Client: An arginine on a loop of my target, flagellin, sits among aromatic and acidic side chains from my antibody Fv. How is the site built around it?

The target is: MSGNEQIVNAYFEPADNIPIELDQNKTQDKIKFGVEARICAVSVSHGNNDYVIVSLKKPEDTRPFWKAKFESGLNGQIFIQPIPKNGLTELEVSIEPKEGTQIADSVIVNISYI

The starting binder is: VH: EVQLQESGAELMKPGASVKISCKATGYLSNYLDIEWIKQRPGHSLEWIGEIWLVIDDAYYNEKVKGKVTFTADASSNTAYMQLSSLTSEDSAVYYCAREYPDTYYWGQGTTLTVSS VL: DIELTQSPATLSVTPGDSVSLSCRASQSVSSDLHWYQQKSHESPRLLIKYVDQLESGIPSRFSGSGSGTDFTLSINSVETEDFGVYFCQQDDGGVLTFGGGTKLDIK

Consultant: That is R63, held by salt bridges from HC E50 and LC D91 and packed against HC W47 and HC Y59. The heavy chain also covers the strand from F65 to K69. HC and LC mark the binder's heavy and light chains, each numbered sequentially; unprefixed residues are the target's. All structures and binding effects here are model predictions, and experiments might disagree.

Client: Does HC V54→F + LC S31→N make the binder less effective?

Consultant: No, it is predicted to be more effective, and becomes the incumbent, the best design so far and the base for the next variant. HC F54 brushes K69 where valine had no steady contact, and HC I55 gains packing on I53. LC N31 grazes N86, as serine did. Neither mutation can be credited alone.

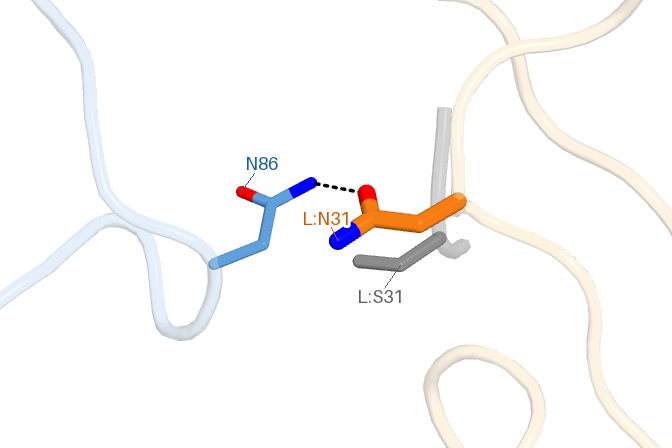
LC S31→N near N86, with the old side chain gray, the new one orange and target residues blue. Dashes in these pictures mark polar contacts in a single prediction; a bond that most other predictions lack is treated as absent in the text.

Client: Is LC G93→L a stronger binder than the incumbent, or a weaker one?

Consultant: Weaker, by prediction. Glycine in CDR-L3 makes backbone hydrogen bonds with T62 and R63. Leucine keeps T62 and reaches E60 but loses the R63 bond, and R63 trades its salt bridge with LC D91 for one with HC E35. The bulk probably disturbs a close backbone fit.

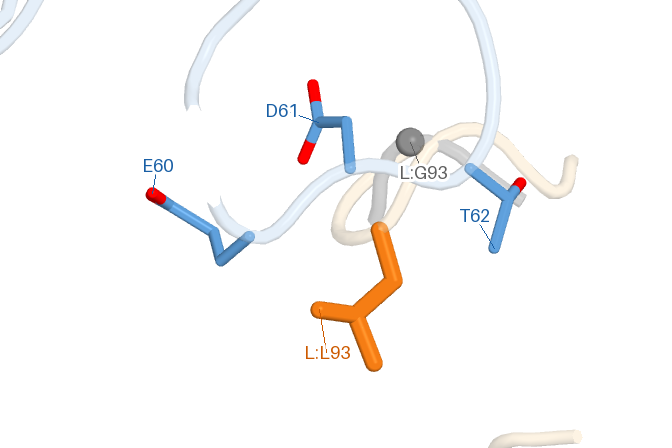
LC G93→L with E60, D61 and T62.

Client: What's the binding outcome of HC I55→V?

Consultant: A predicted improvement, so it is carried forward. This CDR-H2 residue still packs on I53, K67 and K69, and HC Y31 gains contact with A68. The shorter branch may let the loops settle closer to the strand.

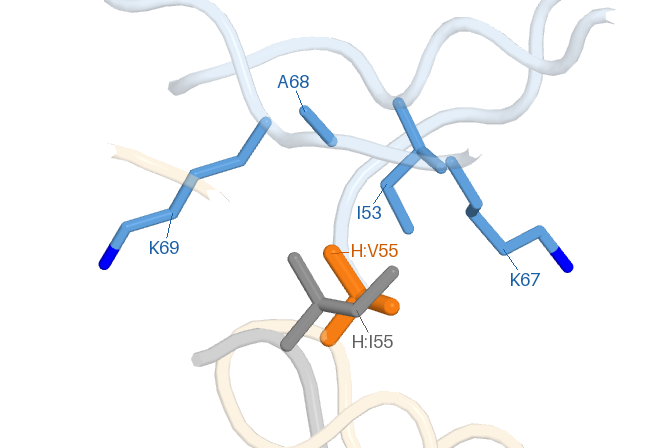
HC I55→V with I53, K67, A68 and K69.

Client: Can you tell me whether HC N30→S + HC E50→R + LC D92→P + LC G94→N damages the interface?

Consultant: Yes, predicted binding suffers badly, and no reliable pose emerges. HC E50 formed a salt bridge with R63, so arginine there plausibly repels it. LC G94 also bonded to R63 through its backbone, while the other positions made only glancing contact. The blame cannot be apportioned.

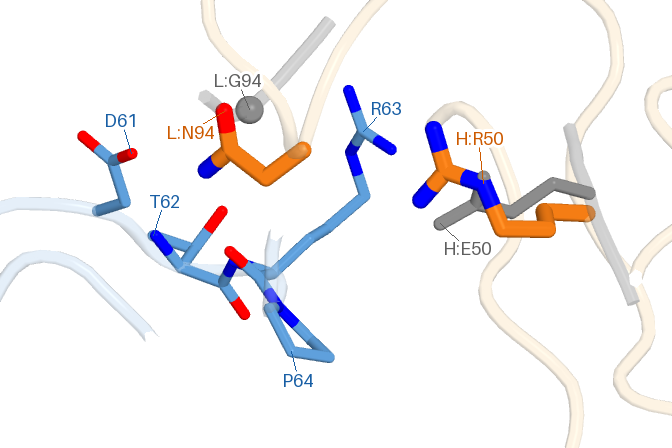
LC G94→N and HC E50→R, overlaid on the earlier design's pose, with D61, T62, R63 and P64.

Client: Does LC S30→G leave the binder less effective?

Consultant: No, about equally effective in the model, so the incumbent stays. Serine's hydrogen bond and packing with N86 disappear, while LC Y50 picks up contact there. That bond seems dispensable.

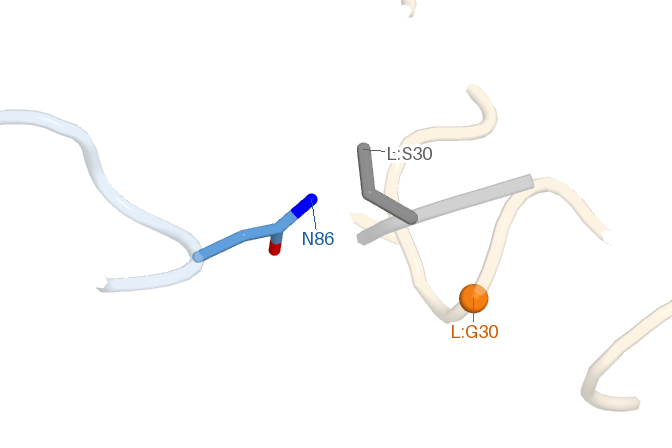
LC S30→G with N86.

Client: Which describes HC Y59→N + HC D102→N, stronger or weaker?

Consultant: Much weaker, as computed. HC Y59 packed on R63 and P64 and hydrogen-bonded to K67; asparagine keeps none of this. HC N102 gains a hydrogen bond to Q81 and packs on K85. Losing the ring is the likelier cause, though it isn't isolated.

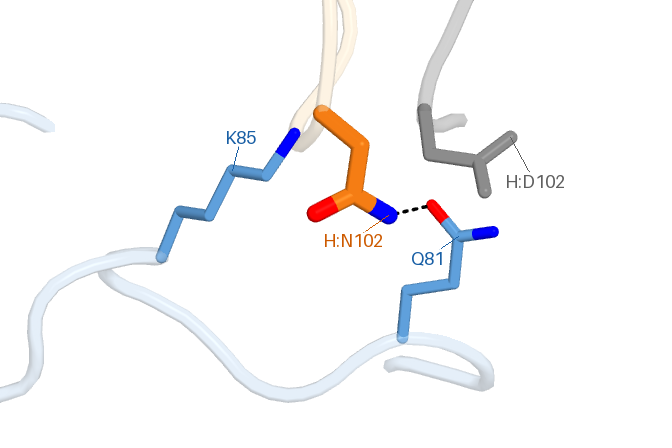
HC D102→N with Q81 and K85.

Client: What comes of HC Y31→S?

Consultant: A predicted improvement, giving a new incumbent. Tyrosine in CDR-H1 lay against W66, A68 and Q77. Serine keeps W66 and hydrogen-bonds to the K67 backbone, while HC N30 gains a bond to Q77. A short polar group apparently suits this strand edge better than a ring.

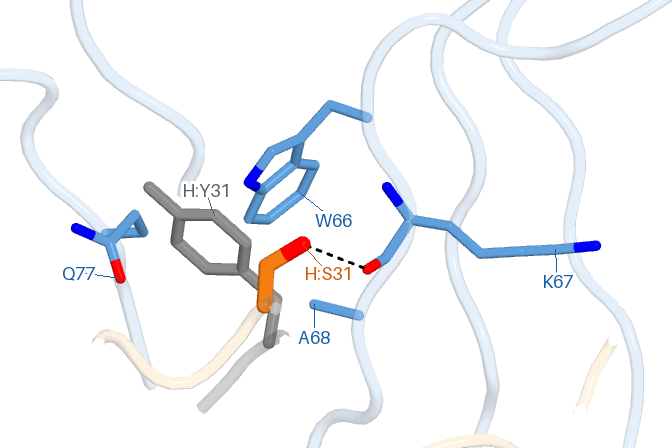
HC Y31→S with W66, K67, A68 and Q77.

Client: Would HC W52→F + HC P101→G harm the interface?

Consultant: Yes, binding is expected to suffer. The smaller ring keeps P64, W66 and K67 but loses F65. Glycine in CDR-H3 only skims Q81, where proline packed, and the bond from HC N30 to Q77 goes. Either mutation could contribute.

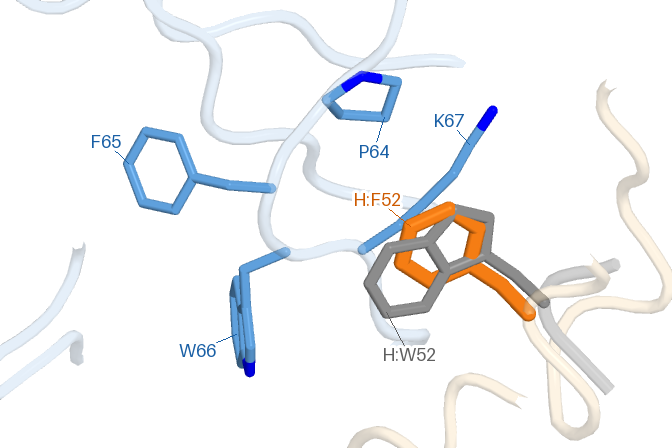
HC W52→F with P64, F65, W66 and K67.

Client: Is the binder less effective with HC N30→Y + LC D91→E?

Consultant: Yes, the model finds it less effective. Tyrosine replaces the Q77 hydrogen bond with packing. Glutamate keeps aspartate's charge but loses its R63 salt bridge, and LC G93 loses its backbone bond to R63. HC E35 pairs with the arginine instead, suggesting that an acid's placement matters as well as its charge.

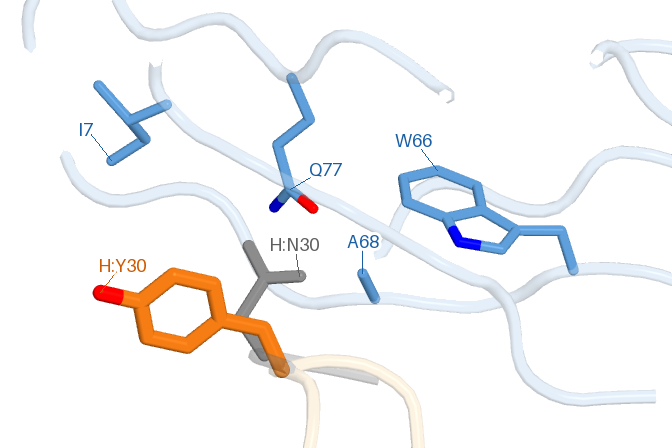
HC N30→Y with I7, W66, A68 and Q77.

Client: Stronger or weaker with HC V55→P + HC Y59→D + LC N31→S + LC G94→Y?

Consultant: Far weaker by prediction, with no dependable pose to inspect. Proline may distort the loop where valine packed on I53 and K67 through K69, and aspartate removes the ring lying on R63 and P64. The light-chain mutations, near N86 and R63, could also play a part.

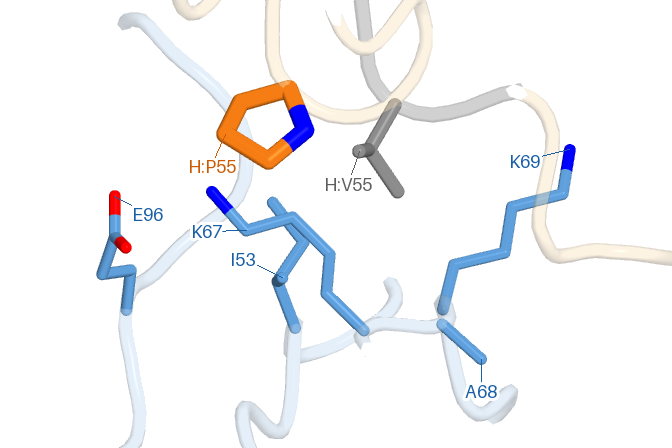
HC V55→P with I53, K67, A68, K69 and E96.

Client: What's the outcome of HC S31→D + HC Y100→L + HC P101→G + LC L96→I?

Consultant: A computed improvement, and all four are kept. HC D31 hydrogen-bonds to W66 in place of serine's bond to the K67 backbone. HC L100 packs on hydrophobic I80, where tyrosine had no steady contact, and HC Y27 joins it. HC N30 shifts its bond from Q77 to the K69 backbone. HC G101 and LC I96 make only light contact. The gain belongs to the set.

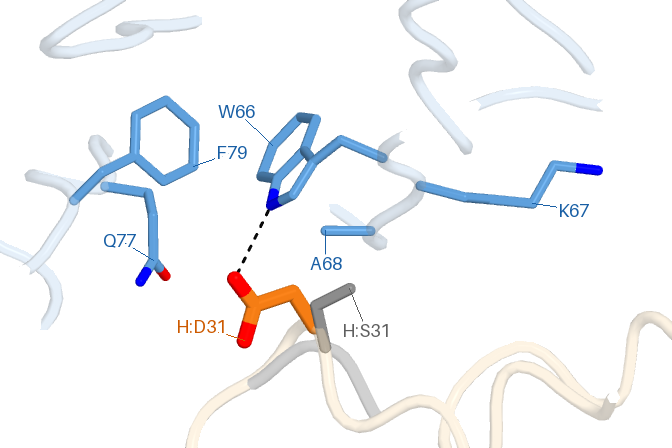
HC S31→D with W66, K67, A68, Q77 and F79.

Client: Does HC D31→E damage the interface?

Consultant: Yes, predicted binding falls. Glutamate still packs on W66 but loses the hydrogen bond, and HC L100 slips off I80. The extra methylene probably carries the acid past its partner.

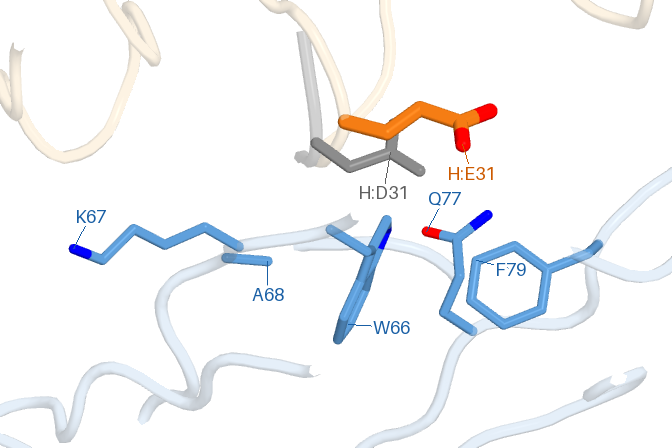
HC D31→E with W66, K67, A68, Q77 and F79.

Client: Does LC G94→R make it less effective?

Consultant: No, it is modelled as about equally effective, and isn't adopted. The backbone bond to R63 survives and arginine adds packing on T62, while LC S30 loses its bond to N86. Unlike its neighbour LC G93, this position seems to have room.

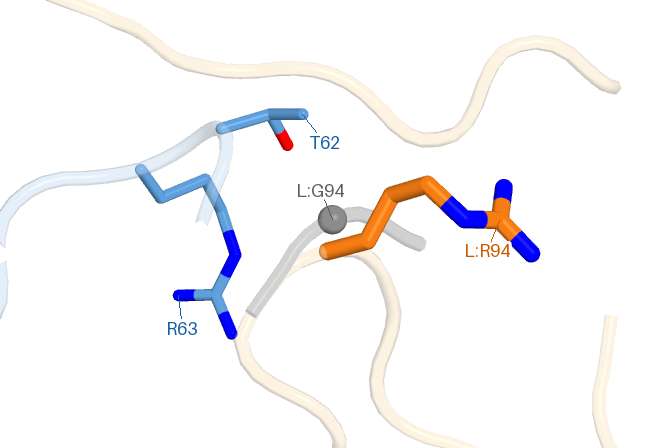
LC G94→R with T62 and R63.

Client: Is HC Y27→I + HC V55→L + HC D57→Y + HC Y59→W stronger or weaker?

Consultant: Much weaker, the model predicts. HC Y57 gives up aspartate's salt bridge to K67, though it also removes a like charge near E96. HC W59 packs on T62 and R63 but loses P64 and the K67 hydrogen bond. HC L55 keeps valine's contacts, while HC I27 and HC L100 lose I80. Stripping K67 of its polar partners is one plausible cause.

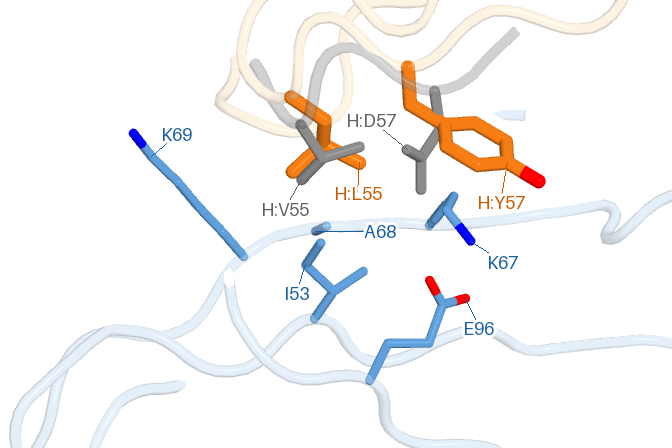
HC V55→L and HC D57→Y with I53, K67, A68, K69 and E96.

Client: What results from HC G101→N + LC N31→Y?

Consultant: No meaningful predicted shift, so the incumbent stands. Tyrosine packs on N86, which asparagine only grazed. HC N101 has no steady contact, and HC Y27 and HC L100 lose I80. Gains and losses may cancel.

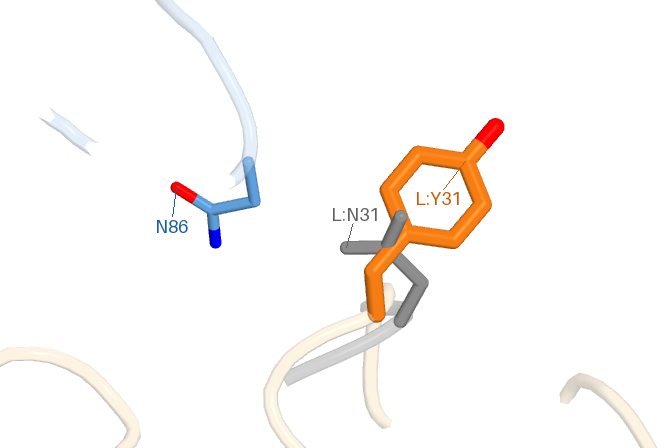
LC N31→Y with N86.

Client: Would HC D102→E hurt the interface?

Consultant: No, binding is expected to hold, with no gain to keep. Both acids merely brush Q81 and K85. HC L100 again loses I80, so that contact may count for little alone.

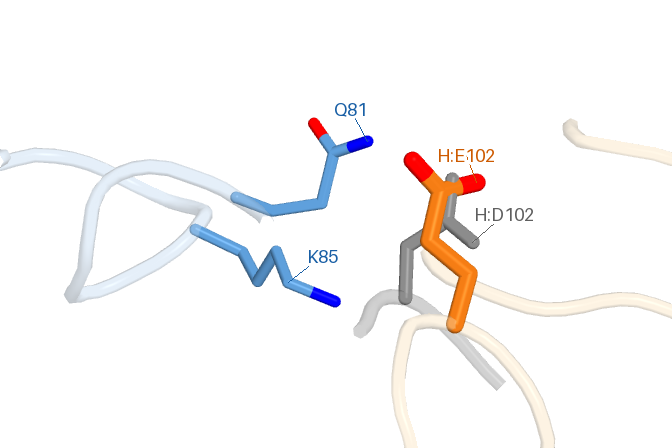
HC D102→E with Q81 and K85.

Client: Does LC G94→D reduce its effectiveness?

Consultant: No, predicted binding is about equal, and the incumbent remains. Aspartate adds a hydrogen bond and packing with T62 while keeping the backbone bond to R63. Since either charge is tolerated, the backbone is probably what matters.

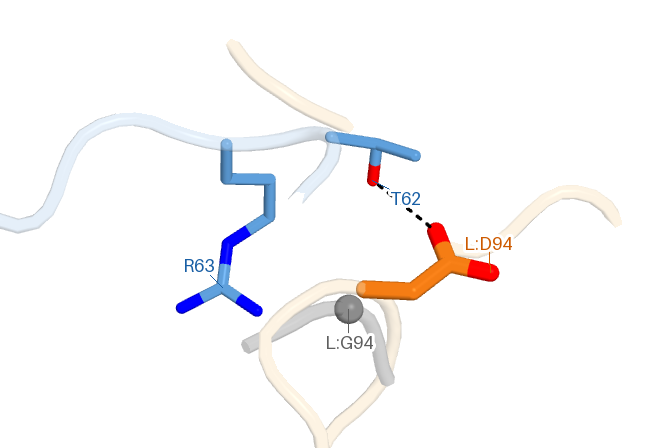
LC G94→D with T62 and R63.

Client: Stronger or weaker with HC D31→M + HC V55→I + HC L100→A + LC G93→L?

Consultant: Far weaker in the predictions. Methionine packs on W66 and A68 but loses the W66 hydrogen bond, isoleucine loses A68, and alanine no longer reaches I80. LC L93 loses the backbone bonds to T62 and R63. That leucine and HC I55 each fared worse in earlier single comparisons, so the costs may add up.

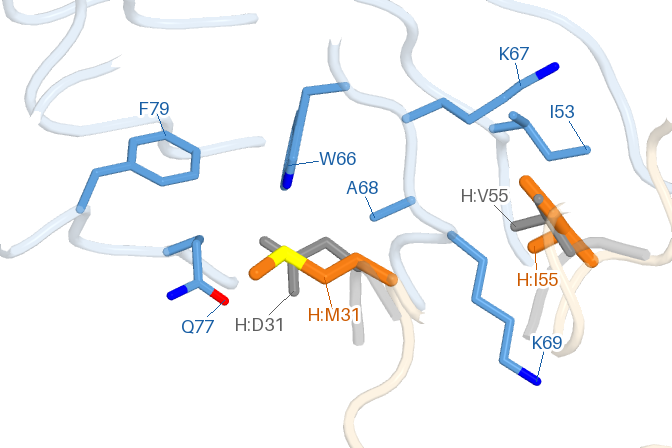
HC V55→I and HC D31→M with I53, W66, K67, A68, K69, Q77 and F79.

Client: Which design is best overall?

Consultant: The incumbent, predicted to bind far better than the start and with a confidently modelled interface. Relative to the start it carries HC Y31→D + HC V54→F + HC I55→V + HC Y100→L + HC P101→G + LC S31→N + LC L96→I.

Its sequence is: VH: EVQLQESGAELMKPGASVKISCKATGYLSNDLDIEWIKQRPGHSLEWIGEIWLFVDDAYYNEKVKGKVTFTADASSNTAYMQLSSLTSEDSAVYYCARELGDTYYWGQGTTLTVSS VL: DIELTQSPATLSVTPGDSVSLSCRASQSVSNDLHWYQQKSHESPRLLIKYVDQLESGIPSRFSGSGSGTDFTLSINSVETEDFGVYFCQQDDGGVITFGGGTKLDIK

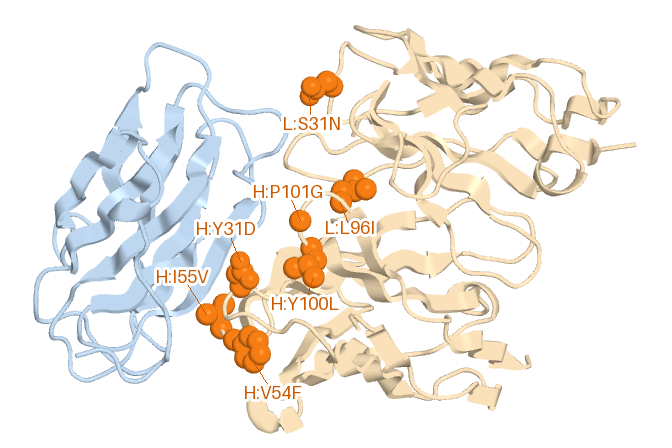
The whole final complex, with the target pale blue, the binder pale orange and side chains that differ from the start as orange spheres.

Client: So what does this target want from a binder?

Consultant: The predictions favor surrounding R63 with acids at HC E50 and LC D91, rings at HC W47 and HC Y59, and glycine at LC 93 for backbone pairing. Along the strand they favor HC W52, a short polar residue at HC 31 beside W66, compact valine at HC 55, and HC D57 with HC Y59 as polar partners for K67. Hydrophobic contact with I80 may help, while LC 30, LC 94 and HC 102 tolerate the single changes tried.

They argue against bulk at LC 93 and longer side chains at HC 31 or HC 55. On evidence from combined mutations only, they also disfavor a positive charge at HC 50, replacing HC Y59, or taking away K67's polar partners.